# Side-chain replacements in a minibinder against a DUF2624 family protein

The target is a DUF2624 family protein from an unclassified Allobacillus: MNVNYFHQYRVVRMCQHCWSYICIKGTDYRKVDYMIKQLVRMKLAQTSPKEIVQYSQRYNIPLSMSQSEQLLDFIHTKKIDPFSEKDRSLTFSYIEKNIGRQEAINAKKLLEKLAKEYNLEHLL

The starting design is a 90-residue minibinder: MSILALVLAQMDPEQLIEDLKEVVRIFEEEGPDEAKEKIREVIDKHLNPTEKAAEAMQDRNLKSLSLSDEELEEFKKSDGEFMDEIRSLQ

This is the structural model for those sequences.
Amino acid sequence: MNVNYFHQYRVVRMCQHCWSYICIKGTDYRKVDYMIKQLVRMKLAQTSPKEIVQYSQRYNIPLSMSQSEQLLDFIHTKKIDPFSEKDRSLTFSYIEKNIGRQEAINAKKLLEKLAKEYNLEHLL
Amino acid sequence: MSILALVLAQMDPEQLIEDLKEVVRIFEEEGPDEAKEKIREVIDKHLNPTEKAAEAMQDRNLKSLSLSDEELEEFKKSDGEFMDEIRSLQ
């Protein structure tokens, strides 16, 4: 019971965030593009270092737990917006300097592959 | 841009896009109250958001929208009213 109430509260809070942006910007706003960005930003905000390790290994960008913690700390401290080219460049430089150049290149290639595969290149 | 790629890899982008297109259709055809129900289902299905994560998303999104001072105050008012409604459900 209590877990279900906390879950519903969090879901309703997310609905408010999506609604608030739609209501504020009116009809000039692409609703699907907006909502995709919102959910991706939320997933970034809630992603744990363990999840980063799991997925990085799957996609040939092996990160240690320590590296994943540092990367997420960078993301949150700098308030990185994944849909900002400037912020993506900052993140690439961080990975190159603190993790490795090949890992940074592989992550960039993965993003390009996934964005093309799912027709999301226009969000970048 | 490793972090966006890893976030996308964690999500089911095809299903997410399909669900969000359904939200838009419901909003346009049935209205915002019905779309609110669908948004809830989509968020629950694809995410388990925490309150801290929701607040961080709000800050990033407001920043990306380049809102005027008046628009920011309208948003804060609407958010406060919405939170009061949620608290009344307890």

The site is largely helical and nonpolar. Binder helix 1 lies among target L44, I52, Y55, Y59, L110 and L111, while helix 2 covers target M35, I36 and L39. Binder helix 4 and the loop before it meet target Q38, R41, M42 and Q46.

All structures and binding outcomes here are computed predictions, with no assay behind them. Each mutant is made from, and compared with, the best design so far.

## V42L

With V42L, the binder is predicted to hold the target more loosely. Binder V42, in helix 3, only grazes target L39. The mutant cannot be placed reliably on the target, so its contacts offer no explanation, and valine stays.

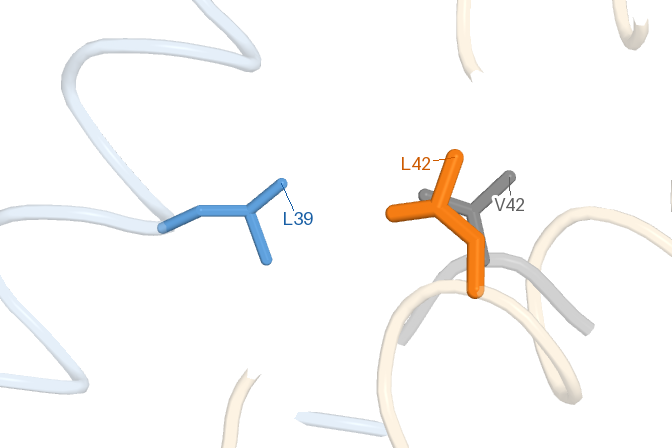
V42L beside target L39, with the old side chain gray, the new one orange and the target blue. These views use one predicted model apiece and draw its polar contacts as dashes; only those that persist from model to model count as bonds in the text.

## A9L

The computation for A9L gives much tighter binding. In binder helix 1, alanine reaches only target Y59, whereas leucine also meets Y55 and L114. The longer side chain probably fills a hydrophobic space that a methyl group leaves open.

Elsewhere, binder Q10 gains a hydrogen bond to target T47, and binder L20 and V24 pick up target V32 and M35, respectively. Some contacts go, including binder L47 with target L39 and binder P49 with target M42. A9L is carried forward as the best design so far.

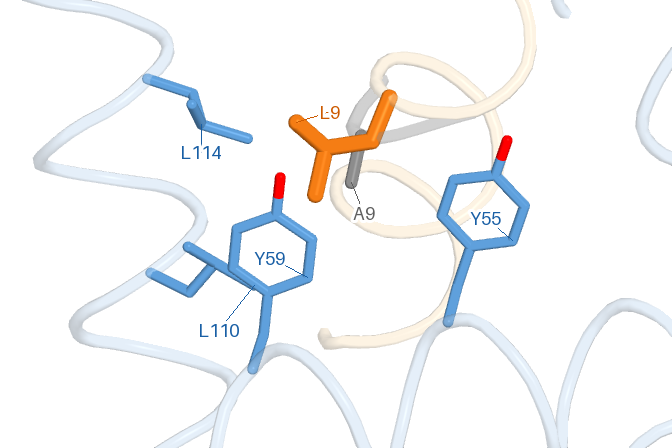
A9L among target Y55, Y59, L110 and L114.

## K36H

K36H leaves predicted affinity about where it was. In binder helix 3, both residues rest against target Q16 and make a backbone hydrogen bond with it. Histidine adds a hydrogen bond to target S20, while binder L65 loses target Y21. The new bond may do little more than replace one to water, and lysine is retained.

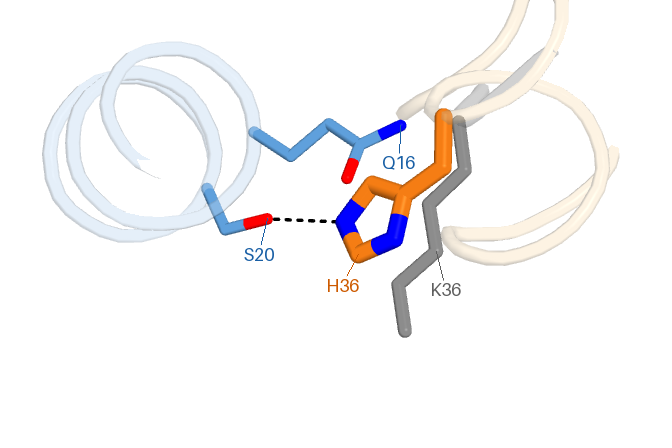
K36H with target Q16 and S20.

## A54V

With A54V, the binder is expected to hold the target about as well as the best design so far. Binder A54, in helix 4, touches target R10, and valine extends this to H7 and M14. However, binder Q58 loses target M14 and binder D79 loses target R10, so contact seems mostly redistributed. The replacement is not kept.

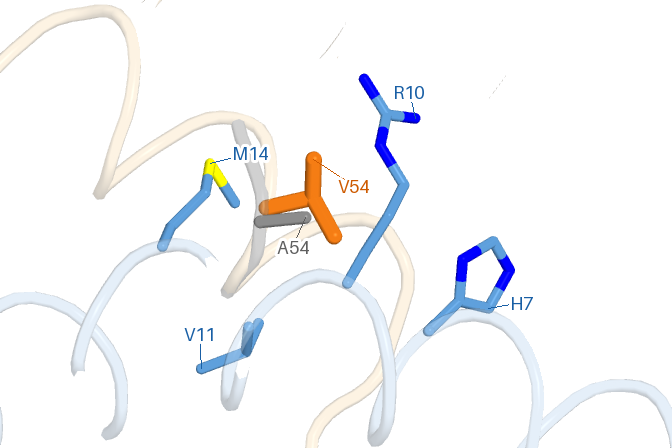
A54V near target H7, R10, V11 and M14.

## P49I

Weaker binding is computed for P49I. In the A9L design, this binder loop proline lies against target Q8 and V11. Isoleucine meets target H7 and V11, but the binder settles differently, and its helix 2 loses contacts with target W19, S20 and M35. Proline's restricted backbone may help set the loop's shape, a role that a new salt bridge from binder K52 to target E51 apparently cannot make up for. Proline stays.

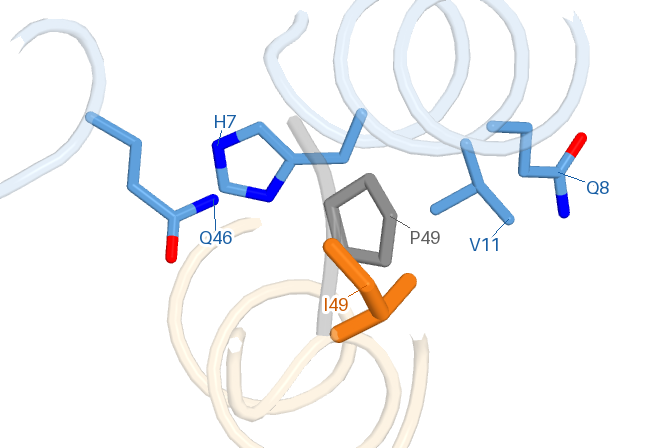
P49I with target H7, Q8, V11 and Q46.

## P49W

P49W makes the binder far less potent in the prediction. Despite its size, tryptophan keeps only target V11 from proline's contacts. The binder again moves, and its L20 and V24 lose target W19, V32 and M35. Since both an aliphatic and an aromatic replacement fare worse, proline's geometry probably matters more than added nonpolar surface. P49W is dropped.

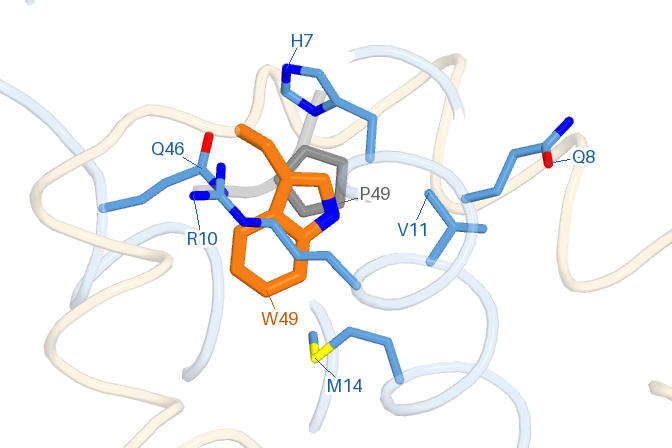
P49W with target H7, Q8, R10, V11, M14 and Q46.

## T50E

With T50E, the modelled binder holds the target much more loosely. Binder T50, in the same loop, hydrogen-bonds to target Q46 through both backbone and side chain. Glutamate finds no lasting partner, and the complex rearranges. A short hydroxyl side chain seems to suit this spacing better than a long, charged one, so threonine remains.

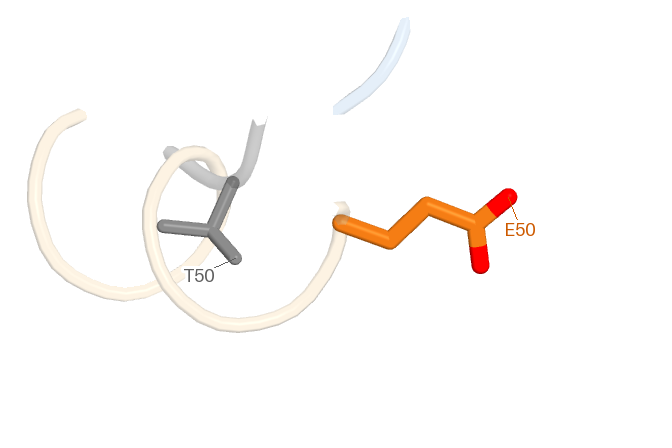
T50E, with the old binder laid onto the new pose and no target residue near enough to draw.

## L16M

Computed binding is essentially unaltered by L16M. Either side chain in binder helix 2 lies against target L39, suggesting that methionine can supply the same hydrophobic cover. Binder I17 gains target I36 while binder L20 loses target V32, among other exchanges. Leucine is retained.

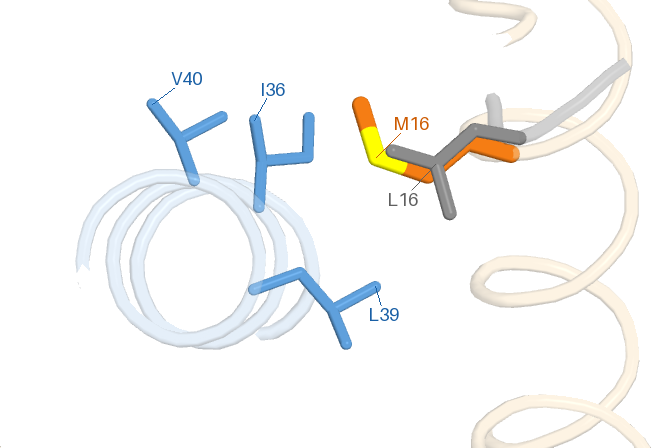
L16M beside target I36, L39 and V40.

## K52N

K52N sharply lowers the binder's predicted affinity. Binder K52, in helix 4, leans against target A45 and Q46, whereas asparagine makes no persistent contact and the binder changes position. Lysine's methylene chain probably supplies packing that the shorter amide cannot, and asparagine is also less favorable in helices. Lysine stays.

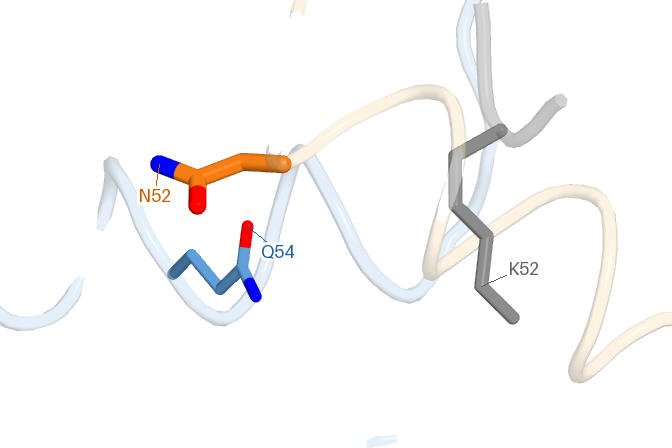
K52N near target Q54, with the old binder laid onto the new pose.

## M1G

With M1G, the binder is predicted to bind much like the best design so far. Its N-terminal methionine contacts target K108 and L111, while glycine merely brushes target R88, T91, F92 and L111. The methionine side chain therefore appears dispensable, but removing it brings no gain and the replacement is not kept.

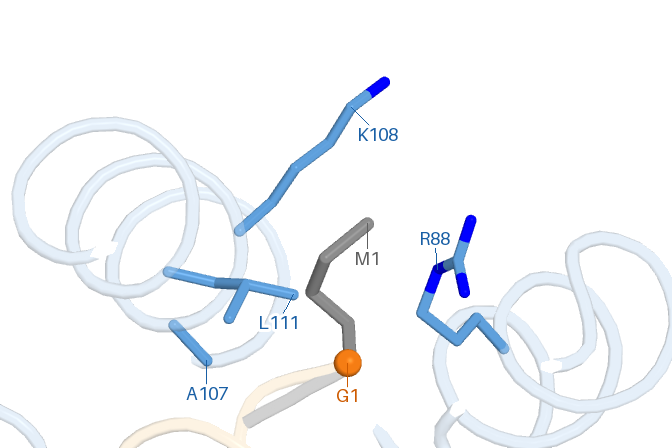
M1G with target R88, A107, K108 and L111.

## A54E

Much weaker binding is computed for A54E. Alanine's contact with target R10 disappears, and glutamate forms no stable interaction, even with that oppositely charged arginine. The binder reorients, losing the hydrogen bond from its Q10 to target T47. Because valine is tolerated here, charge or greater length is a likelier cause than a strict need for alanine. A54 remains.

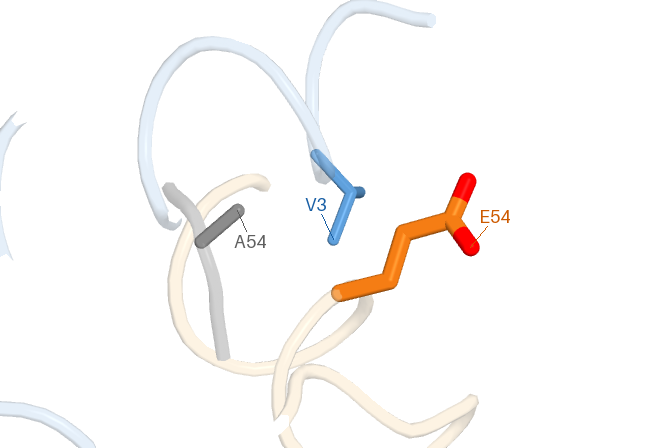
A54E near target V3, with the old binder laid onto the new pose.

## M1W

M1W renders the modelled binder far less potent. Tryptophan keeps methionine's contacts with target K108 and L111 and adds R88 and F92. Farther away, however, binder Q10 and L47 lose their hydrogen bonds to target T47 and Q46. With glycine tolerated, the likely explanation is that accommodating a bulky ring here disturbs the rest of the interface. Methionine stays.

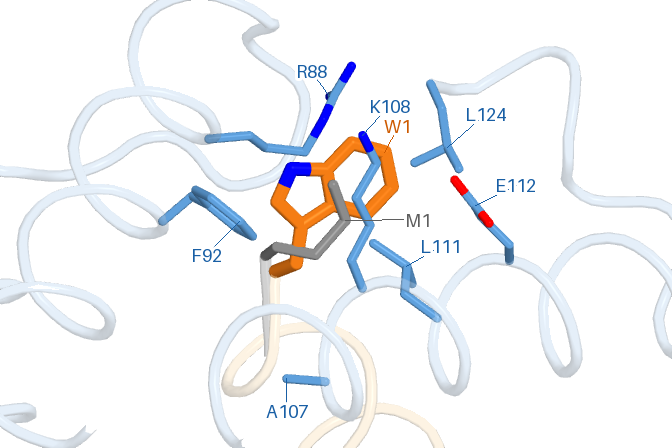
M1W among target R88, F92, A107, K108, L111, E112 and L124.

## I3V

With I3V, the binder is expected to hold the target about as tightly as before. Binder I3, in helix 1, sits among target L44, I52, L71 and I75, and valine keeps all but I52. This hydrophobic pocket seems to accept a slightly shorter branched side chain. Isoleucine is retained.

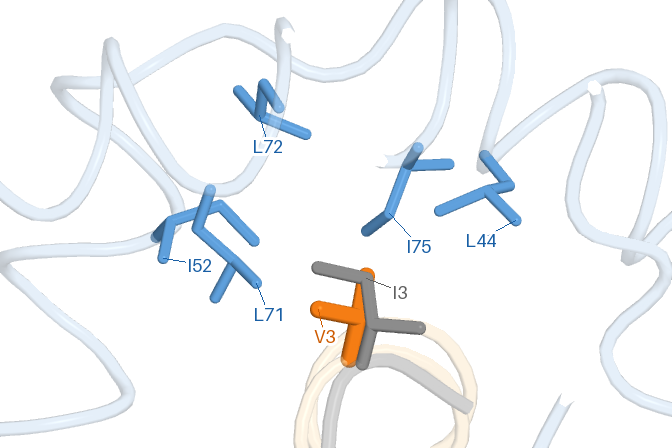
I3V among target L44, I52, L71, L72 and I75.

## L20M

The computation for L20M gives much weaker binding. From binder helix 2, leucine spans target W19, V32, M35, I36 and L39. Methionine loses W19 and V32 from that set, and binder V24 also parts from target M35. Although the same replacement is neutral at binder position 16, this more enclosed position appears to need leucine's branched shape. L20 stays.

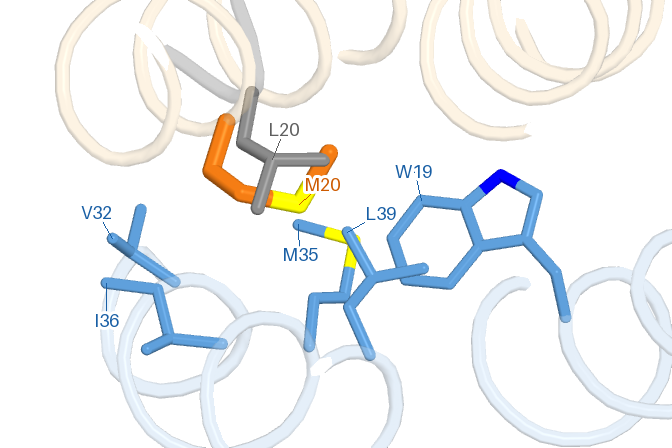
L20M with target W19, V32, M35, I36 and L39.

## N61L

N61L raises the binder's predicted affinity. In binder helix 4, asparagine touches target Q38 and hydrogen-bonds to its backbone. Leucine gives up that bond but contacts target M35, Q38 and L39, probably extending the nonpolar cover that helix 2 provides.

The binder also repositions. Its L47 and M57 gain target L39 and its P49 regains target M42, while its Q10 loses the bond to target T47 and its L20 loses target W19 and V32. Those same losses accompany poorer mutants, so their cost seems to depend on the overall arrangement. N61L joins A9L in the best design so far.

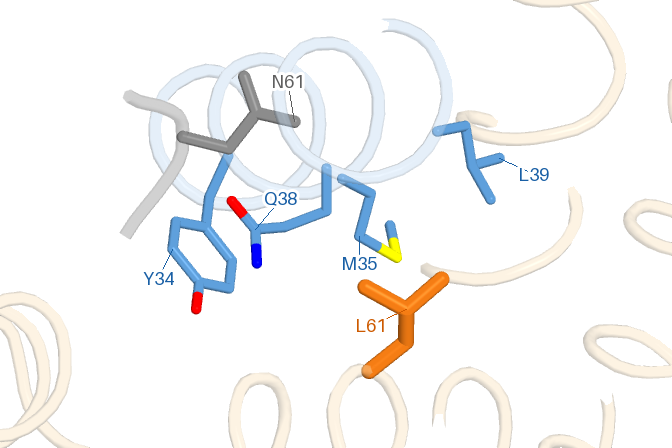
N61L with target Y34, M35, Q38 and L39, with the old binder laid onto the new pose.

## E14R

With E14R, the binder is predicted to bind about as well as A9L/N61L. In binder helix 2, glutamate and arginine both lie against target Y118. Tolerance of a charge reversal suggests that the contact depends on the aliphatic stem they share. Glutamate is retained.

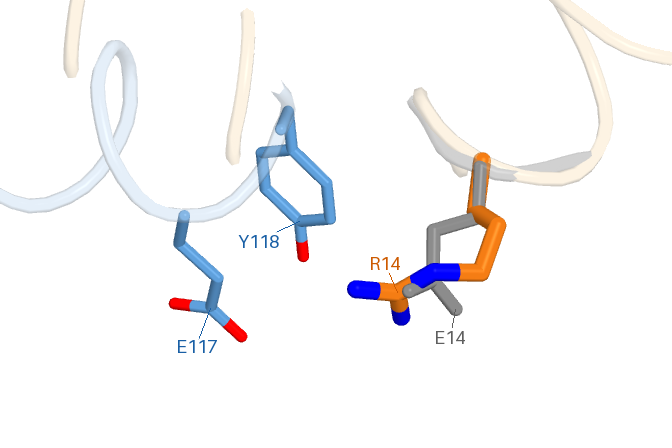
E14R beside target E117 and Y118.

## I43V

Essentially unchanged binding is computed for I43V. In binder helix 3, either residue only skims target L39, so there is presumably little to lose. Elsewhere, binder E73 gains a salt bridge to target R30, but binder K76 brings a like charge near that arginine, possibly offsetting it. The replacement is not kept.

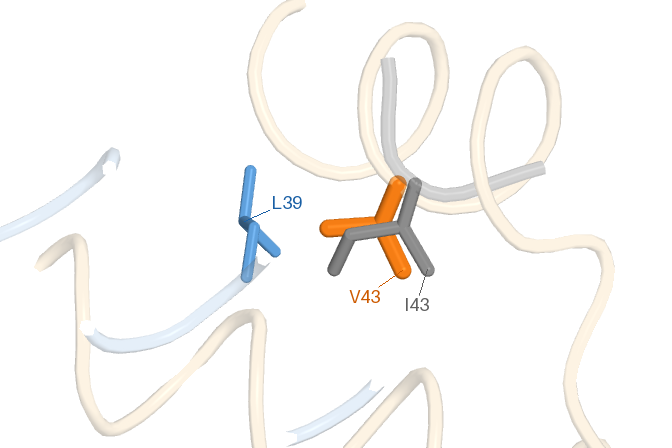
I43V beside target L39.

## The final design and what the target wants

The best design overall is A9L/N61L, with a confidently modelled interface and much tighter predicted binding than the start: MSILALVLLQMDPEQLIEDLKEVVRIFEEEGPDEAKEKIREVIDKHLNPTEKAAEAMQDRLLKSLSLSDEELEEFKKSDGEFMDEIRSLQ

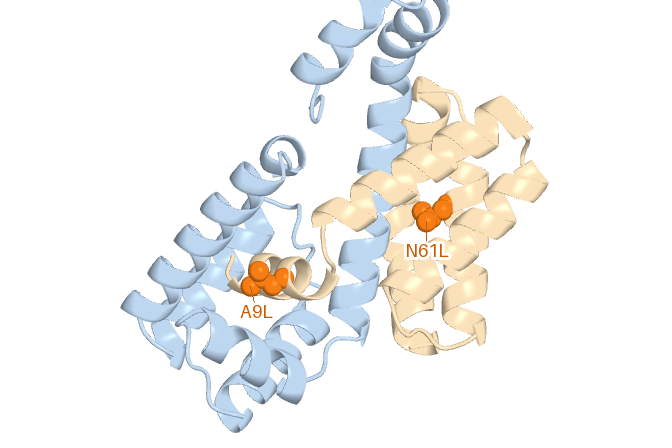
The final complex, with the target pale blue, the binder pale orange and the replaced side chains L9 and L61 as orange spheres.

The predictions favor well-fitted hydrophobic side chains on two target surfaces. On the first, binder I3, L4, L6 and V7 seat helix 1, and leucine at position 9 reaches target Y55, Y59 and L114. On the second, binder L20, L47, M57 and L61 cover the stretch around target M35, L39 and M42, with leucine favored over methionine at 20 and over asparagine at 61. Salt bridges from binder D69, D79 and D84 to target R30, R41 and K79 also appear in the final model, though no mutant tests them.

The predictions also favor keeping binder V42, P49, T50 and K52, with a small nonpolar residue at 54. These preferences come from before N61L repositions the binder, and of these residues only P49 is part of the final interface. Binder positions 3, 16 and 43 tolerate the conservative replacements tried, and 14 accepts either charge. The changes to avoid are a bulky ring at binder position 1, large hydrophobes at 49, glutamate at 50 or 54, and asparagine at 52. Extra local contacts seem to improve predicted binding only when the rest of the interface can accommodate them.